# Designing a minibinder against an anti-sigma factor antagonist

A surface that mixes greasy and polar groups poses a chemical problem: a binder has to cover the hydrocarbon without stranding the polar atoms. The site on this anti-sigma factor antagonist, from an uncultured Jatrophihabitans species, was such a surface, with leucine, isoleucine and valine lying among serines and acidic residues.

Target sequence: MTTGEESTLTVTERHDGRGSCELCLVGDVDLSSLPVLNEHVEQVLTTSPRAVGFDLSSVGFMDSSGIGVLLQVAESVATVALVNPSPPVRRLVELSGLTTVLPITDTSVVPPVSPVSPVSPVSPVSPVTS

Starting binder sequence: SEYFRYYFPVETRDGKITEELFEKGYEDAERFIKYLRRILRKKGYSDDIDVDYEIIETEDGLLIIKIDLYAEKR

Modelled complex:
């Protein structure tokens, strides 16, 4: 039997290349999974982002250690947002009064990628100009 | 001057309250206050922020950190 404690958190990142980052968390945020979250947060913060979003829609549980990481980011960047938090996380944040420093939104911080040419129909390319 | 009130549940996944959970609550309170002071300073509040906190046990078996900050905007 290997050690019985395993991280239950997956973190993925999306960057818009213009100073915004969104971290998508799936699973539980607690002391056992905190190292996974911290590794990603530390990496993101080294890029000096202006805005960081946390997609918490698939987070089933979060404790005060997780809140601490969110506050660390809030103090480090100009804008932080909690994107679509799951019902238990939303309740945690709202009952905590933290929405003034950890705003909740339904809109991703890293905007959805638009079609490349929504106004240019099937025109395949500008003709070669040379 | 403005008055801010925050509530933080201390981890109580299984609803058990222990001395270790209270100690975690005090540690979390101090850390949260530190971050909140910095966030409020960035929003233009003075460095002289008065803070009180207490740890409250709810009827549902949770520990809640209640943090009260009183700050003047400069």
């Amino acid at each position: 039997m290997t050690t019985g404690e395993e991280s239950t958190l997956t973190v993925t990142e999306r960057h818009d290349g213009r100073g915004s980052c969104e971290l998508c968390l799936v699973g539980d945020v607690d002391l056992s999974s905190l190292p996974v979250l911290n590794e990603h947060v530390e990496q993101v913060l080294t890029t000096s982002p202006r805005a960081v979003g946390f997609d918490l829609s698939s987070v089933g549980f979060m404790d005060s250690s997780g809140i601490g990481v969110l506050l660390q980011v809030a103090e480090s960047v100009a804008t932080v947002a909690l994107v679509n938090p799951s019902p238990p996380v939303r309740r945690l944040v709202e009952l905590s009064g933290l929405t003034t420093v950890l705003p909740i939104t339904d809109t991703s911080v890293v905007p959805p990628v638009s079609p490349v040419s929504p106004v240019s129909p099937v025109s395949p390319v500008s003709p070669v100009t040379s | 001057s403005e008055y801010f009130r925050y509530y933080f549940p201390v981890e109580t996944r299984d609803g058990k309250i222990t001395e270790e959970l209270f100690e975690k609550g005090y540690e979390d309170a101090e850390r949260f206050i530190k971050y909140l002071r910095r966030i409020l300073r960035k929003k233009g509040y003075s460095d002289d922020i008065d803070v009180d906190y207490e740890i409250i046990e709810t009827e549902d078996g949770l520990l809640i950190i209640k943090i009260d900050l009183y700050a003047e905007k400069r």

All structures and outcomes here were computed, and none was measured in a laboratory.

The 74-residue binder began with its first strand against target residues including Ile67, Leu92 and Leu98, while its first helix ran along the target from Ser64 to Glu75. Each round made substitutions in the running best and was compared with it.

## Round 1: Phe32 to Asn

Phe32, in the binder's first helix, rested against target Ser64, Ile67, Gly68 and Leu71. Replacing it with Asn was predicted to improve binding greatly, and the variant became the running best.

Asn32 touched only target Leu71. Binder Asp28 gained packing against target Ser64 and Ser65, and binder Leu36 reached Leu71, although binder Phe8 lost its hydrophobic contacts. The smaller side chain may have let the helix settle closer.

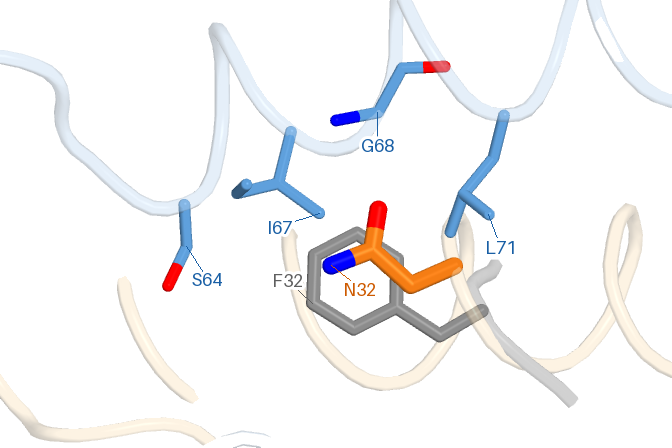
Phe32 to Asn beside target Ser64, Ile67, Gly68 and Leu71, with the old side chain gray, the new one orange and target residues blue. Only one of the repeated predictions is pictured each time, with dashes for its possible hydrogen bonds; the description keeps to bonds found in a majority of the models.

## Round 2: Arg38 to Asn and Ile39 to His

Farther along the binder helix, Arg38 lay against target Glu75, and Ile39 against target Ala74, Glu75 and Val101. Together, the substitutions were predicted to impair binding severely.

Asn38 hydrogen-bonded to Glu75, while His39 kept only Val101. A polar ring probably filled the space less well than isoleucine, though neither change was tested alone.

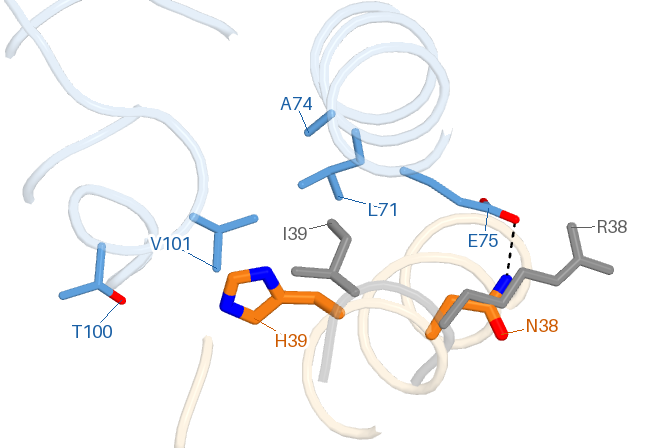
Arg38 to Asn and Ile39 to His near target Ala74, Glu75 and Val101.

## Round 3: Arg13 to Phe, Asp28 to Met and Arg38 to Asn

In the running best, loop residue Arg13 had no consistent partner, Asp28 touched target Ser64 and bonded to the Ser65 backbone, and Arg38 met target Glu75. The combination was predicted to improve binding and was carried forward.

Phe13 grazed target Leu31, Met28 leaned on Ser64, and the Asn38 amide hydrogen-bonded to Glu75. Binder Phe8 also regained target Ile67, Leu71 and Leu98. No single substitution could be credited, but the presence of Asn38 here made His39 the likelier liability in round 2.

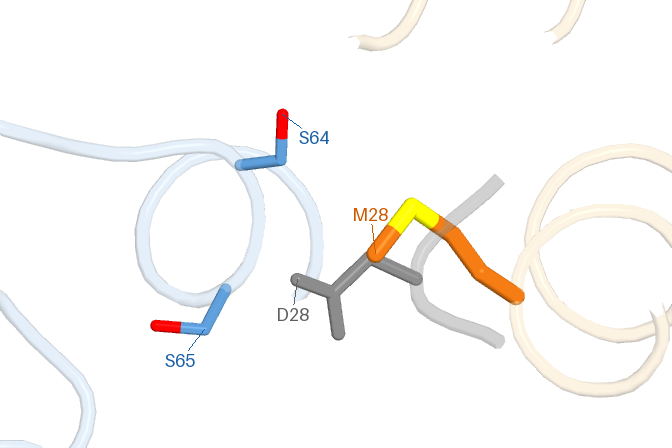
Asp28 to Met beside target Ser64 and Ser65.

## Round 4: Tyr35 to Gly and Ile39 to Thr

Binder Tyr35 covered target Leu71, Gln72 and Glu75, and Ile39, a helical turn away, covered target Ala74, Glu75 and Val101. This pair was predicted to impair binding greatly.

The variant could not be placed reliably on the target. Both changes removed nonpolar surface, and glycine may also have destabilized the helix.

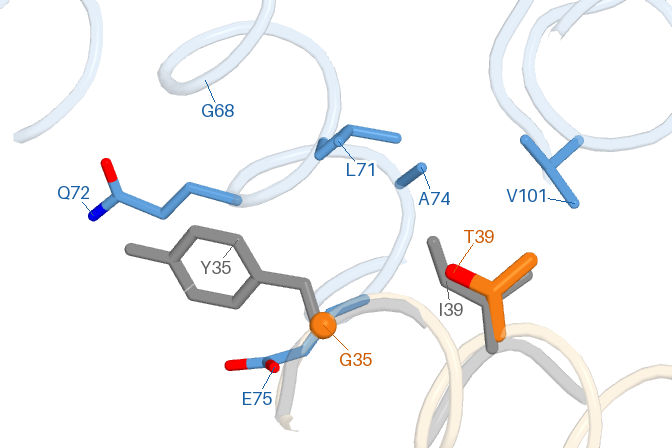
Tyr35 to Gly and Ile39 to Thr, overlaid on the earlier design's pose, near target Leu71, Gln72, Glu75 and Val101.

## Round 5: Glu11 to Ile

Glu11, in a binder loop, touched target Asp63, bringing negative charges close together. Isoleucine there was predicted to impair binding sharply.

Ile11 still touched Asp63. Removing a repulsion would ordinarily help, so the contacts did not explain the result.

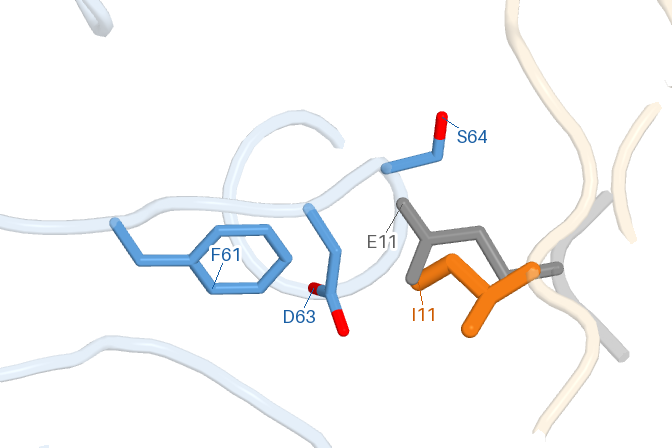
Glu11 to Ile near target Phe61, Asp63 and Ser64.

## Round 6: Phe8 to Val

From the binder's first strand, Phe8 reached a hydrophobic patch formed by target Ile67, Leu71 and Leu98. The change to Val was predicted to impair binding by a large margin.

Val8 merely brushed target Ser64, and neighboring binder Tyr7 and Pro9 lost backbone hydrogen bonds to target Ser96 and Ser64, respectively. Valine suits strands, but it was probably too short to anchor this one in the patch.

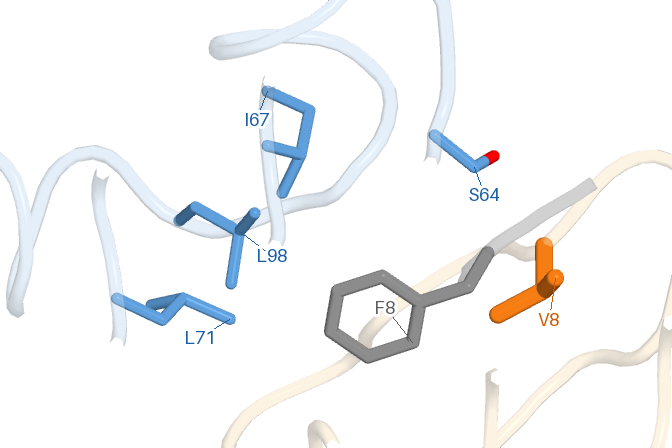
Phe8 to Val beside target Ser64, Ile67, Leu71 and Leu98.

## Round 7: Tyr6 to Phe and Met28 to Asp

Tyr6, on the binder strand, lay over target Gly97, Leu98 and Val101 and hydrogen-bonded to Thr100. Binder Met28 touched target Ser64. Changing both was predicted to improve binding, giving a new running best.

Phe6 kept the ring's packing without the Thr100 bond. The restored Asp28 hydrogen-bonded to Ser64 and touched Ser65, and the backbone of binder Pro9 paired with that of Ser64. A carboxylate plausibly suited these serines better than methionine, although the substitutions' contributions were not separated.

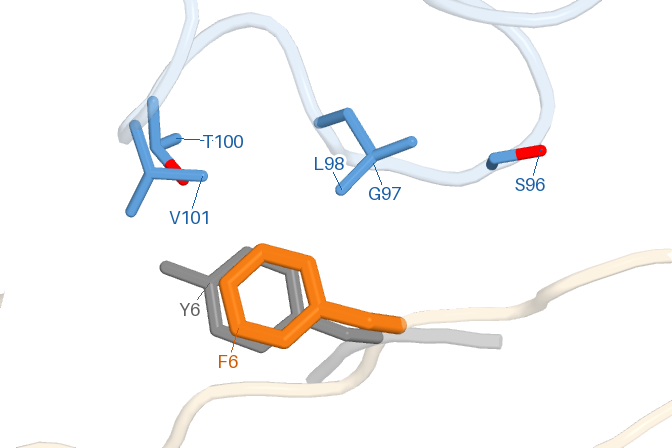
Tyr6 to Phe near target Gly97, Leu98, Thr100 and Val101.

## Round 8: Pro9 to Met

Pro9, also on the binder strand, rested on target Leu92 while its backbone bonded to target Ser64. Methionine in its place was predicted to impair binding.

Met9 preserved the backbone bonding but exchanged Leu92 for target Phe61. The cost may have come from that exchange or from losing proline's rigidity.

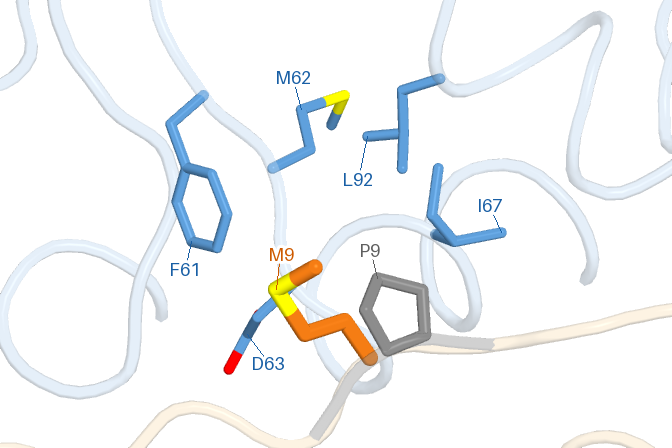
Pro9 to Met near target Phe61, Ile67 and Leu92.

## Round 9: Glu11 to Ile and Phe13 to Arg

In the binder loop, Glu11 sat against target Asp63, and Phe13 had no lasting contact. The double substitution was predicted to impair binding strongly.

Ile11 touched target Phe61, Asp63 and Leu92, and Arg13 formed salt bridges with the target's Asp28 and Asp30. However, binder Lys24 lost its salt bridge to Asp63, and binder Pro9 and Asp28 lost contacts with target Ser64. The loop's gains may have come at the expense of the adjoining interface.

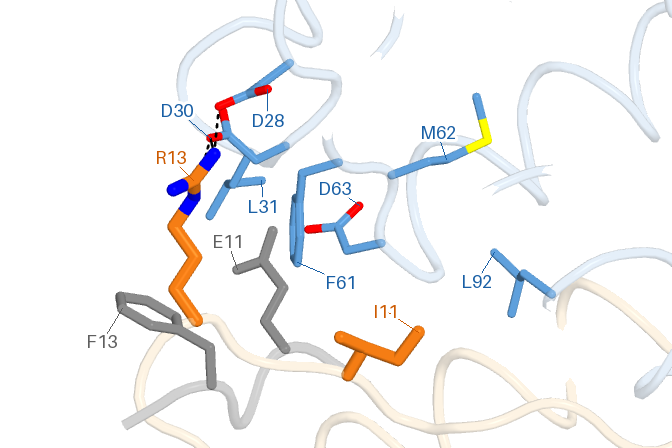
Glu11 to Ile and Phe13 to Arg near target Asp28, Asp30, Phe61, Asp63 and Leu92.

## Round 10: Glu11 to Ile

Binder Glu11, still next to target Asp63, was now changed alone in the running best from round 7. This was predicted to impair binding greatly.

Ile11 met target Phe61 and Asp63, while binder Phe8 and Asn32 lost their contacts with target Ser64. Glutamate may have helped indirectly, perhaps by favoring a loop shape that kept the binder seated.

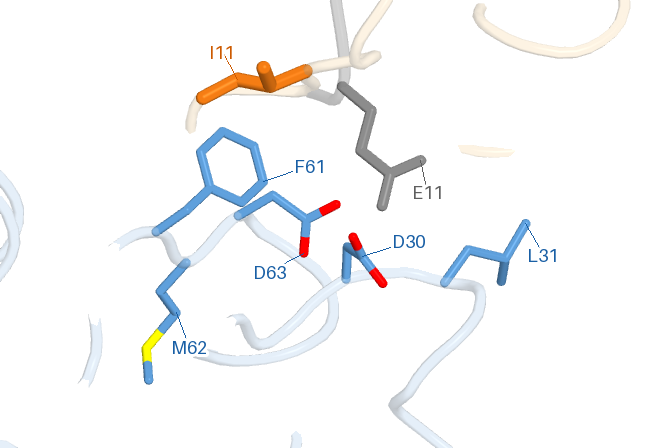
Glu11 to Ile near target Phe61, Met62 and Asp63.

## Round 11: Phe13 to Arg and Lys24 to Arg

Binder Phe13 lacked a regular partner, whereas Lys24, in the binder helix, formed a salt bridge with target Asp63. Placing arginine at both positions was predicted to impair binding severely.

Arg13 paired with target Asp30, and Arg24 lay against target Leu31 instead of Asp63. Binder Asn32 also lost its bond to target Ser64. Keeping the positive charge had not kept the salt bridge, whose loss probably contributed.

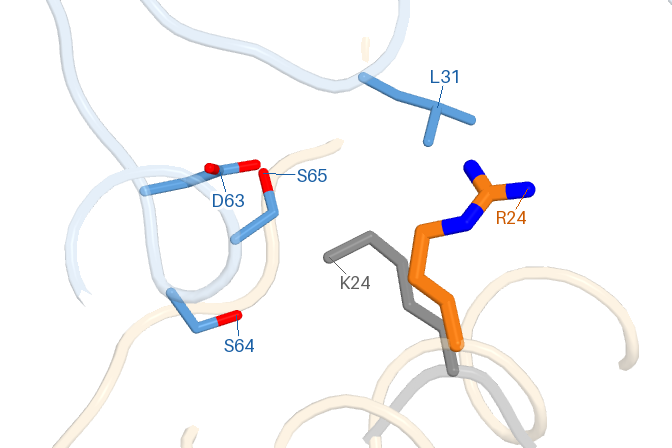
Lys24 to Arg near target Leu31, Asp63, Ser64 and Ser65.

## Round 12: Glu11 to Ile, Phe13 to Arg and Leu40 to Tyr

Of these binder residues, only Glu11 consistently touched the target, at Asp63. The set was predicted to impair binding.

Ile11 met target Phe61, and Arg13 reached target Glu6 and Asp30. From the helix, Tyr40 hydrogen-bonded to target Thr100 and rested on Val101. The setback was smaller than in round 9, which differed only in lacking Tyr40, so the tyrosine appeared to compensate in part.

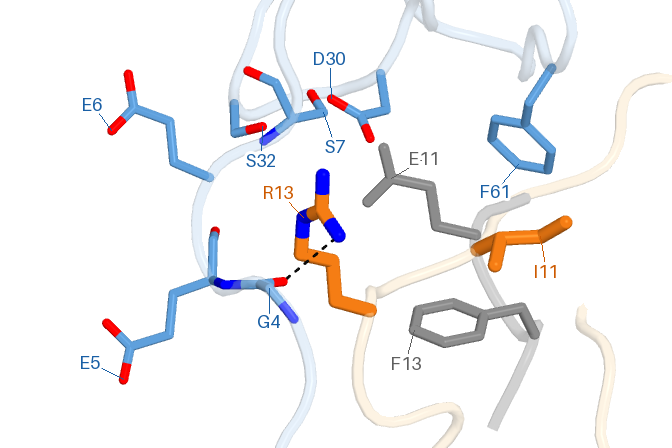
Glu11 to Ile and Phe13 to Arg near target Glu6, Asp30 and Phe61.

## Round 13: Phe13 to Arg

Binder Phe13, which held no stable contact with the target, was returned to arginine by itself. The reversion was predicted to impair binding.

Arg13 found no lasting partner either, but binder Tyr7 lost packing against target Ser96, and binder Phe8 and Pro9 lost contacts with target Ser64. Any effect of this loop position therefore seemed indirect, possibly passing through the strand.

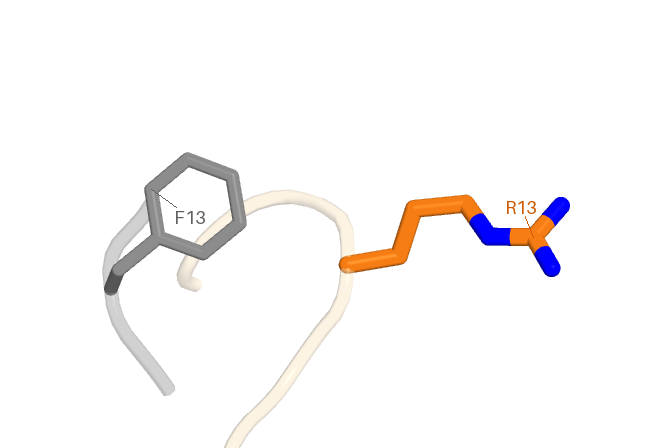
Phe13 to Arg, with the old binder overlaid on the new pose and no target residue near enough to draw.

## Round 14: Glu11 to Arg, Asn32 to Gln and Asn38 to His

Binder Glu11 adjoined target Asp63, Asn32 bonded to the target's Ser64 backbone and touched Leu71, and Asn38 bonded to target Glu75. Taken together, the changes were predicted to impair binding greatly.

Gln32 and His38 kept the same partners, and Arg11 formed a salt bridge with target Asp30. As in rounds 9 and 11, binder Lys24's link to Asp63 disappeared. That loss was a plausible cause, but it could not be traced to one substitution.

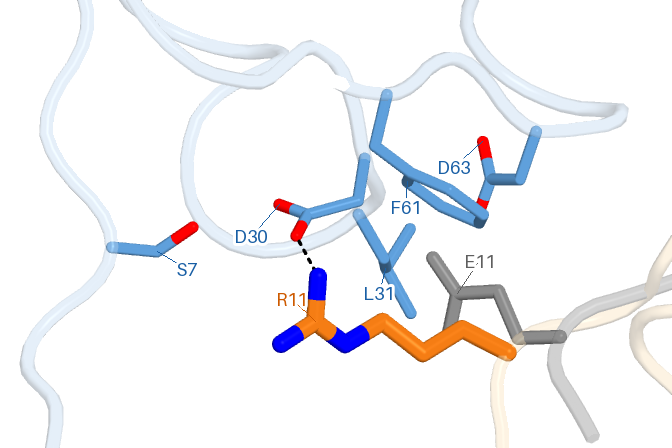
Glu11 to Arg near target Asp30, Phe61 and Asp63.

## Round 15: Phe13 to Arg, Tyr35 to Leu and Leu40 to Tyr

Binder Tyr35 spanned target Gly68, Leu71, Gln72 and Glu75, while binder Phe13 and Leu40 made no persistent contact. This variant was predicted to impair binding.

Leu35 retained all but Gly68, Tyr40 engaged target Thr100 and Val101, and Arg13 stayed unpaired. The strand lost the same contacts as with Arg13 alone, which might account for the outcome. Leucine was perhaps tolerated, though Tyr40 could have masked a cost.

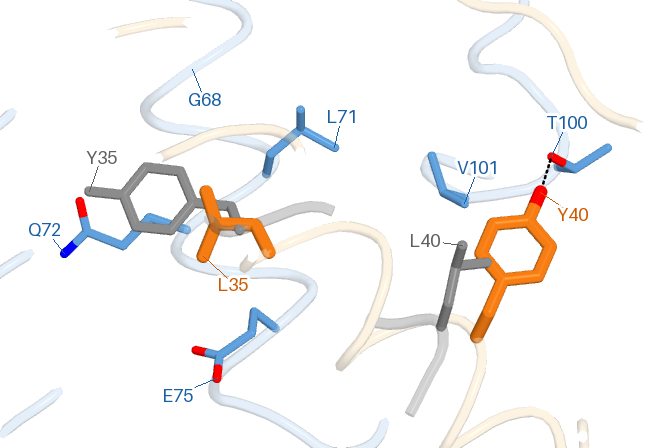
Tyr35 to Leu and Leu40 to Tyr near target Gly68, Leu71, Gln72, Glu75, Thr100 and Val101.

## Round 16: Tyr35 to Asn

The ring of binder Tyr35 lay along the target helix from Gly68 to Glu75. Asparagine at this position was predicted to impair binding severely.

No dependable bound arrangement emerged, as with the glycine-containing variant of round 4. Since leucine had preserved most of the packing, the position probably needed a bulky side chain with ample nonpolar surface.

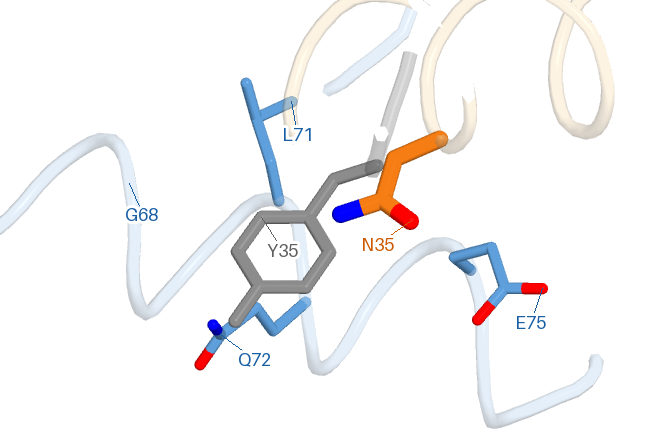
Tyr35 to Asn beside target Gly68, Leu71, Gln72 and Glu75.

## Round 17: Phe13 to Arg and Asn38 to Arg

Binder Phe13 had no settled partner, and binder Asn38 touched and hydrogen-bonded to target Glu75. Restoring both original arginines was predicted to impair binding by a wide margin.

Arg13 remained free, and Arg38 touched Glu75 without the hydrogen bond. Binder Tyr35 lost target Gly68, and binder Lys42 lost its packing against Glu75. The decline exceeded that for Arg13 alone, suggesting that the compact amide fitted here better than a long, oppositely charged partner for Glu75.

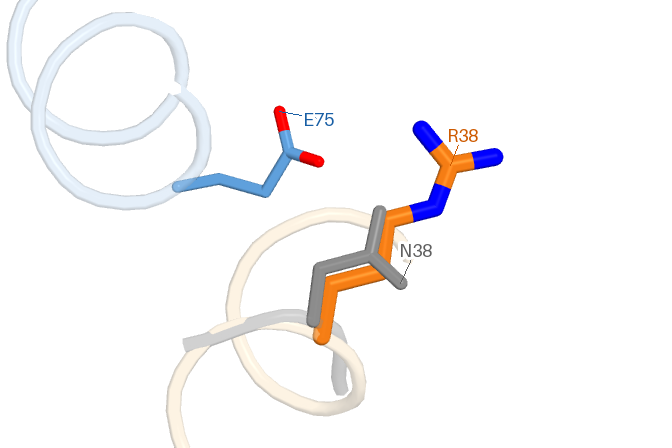
Asn38 to Arg beside target Glu75.

## What the target favored

The best design overall came from round 7 and was predicted to bind far better than the start. It carried Tyr6 to Phe, Arg13 to Phe, Phe32 to Asn and Arg38 to Asn.

Final binder sequence: SEYFRFYFPVETFDGKITEELFEKGYEDAERNIKYLRNILRKKGYSDDIDVDYEIIETEDGLLIIKIDLYAEKR

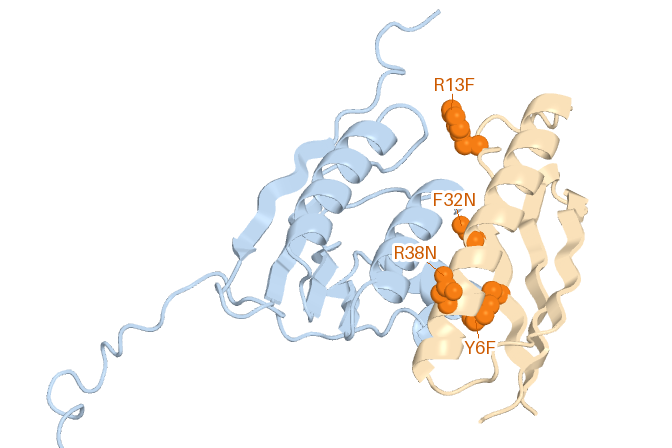
The whole final complex, with the target pale blue, the binder pale orange and side chains that differ from the start as orange spheres.

The predictions favored large nonpolar anchors on the binder: Phe8 against target Ile67, Leu71 and Leu98, Tyr35 along the target helix, and probably Ile39 against target Ala74 and Val101. On the binder strand, Phe6 covered target Gly97 and Leu98, while Tyr7 and Pro9 supplied backbone hydrogen bonds.

Around these anchors, the favored binder residues were polar: Asp28 and Asn32 at target Ser64, Asn38 at target Glu75, and Lys24 at target Asp63. The binder loop did best with Glu11 and Phe13, although direct contacts explained neither preference.

The predictions argued against small side chains at binder positions 8 and 35, phenylalanine at 32, methionine at 9, isoleucine at 11, and arginine at 13 or 38. New salt bridges to target Asp30 appeared only in variants expected to bind less well, usually alongside lost contacts at target Asp63 and Ser64.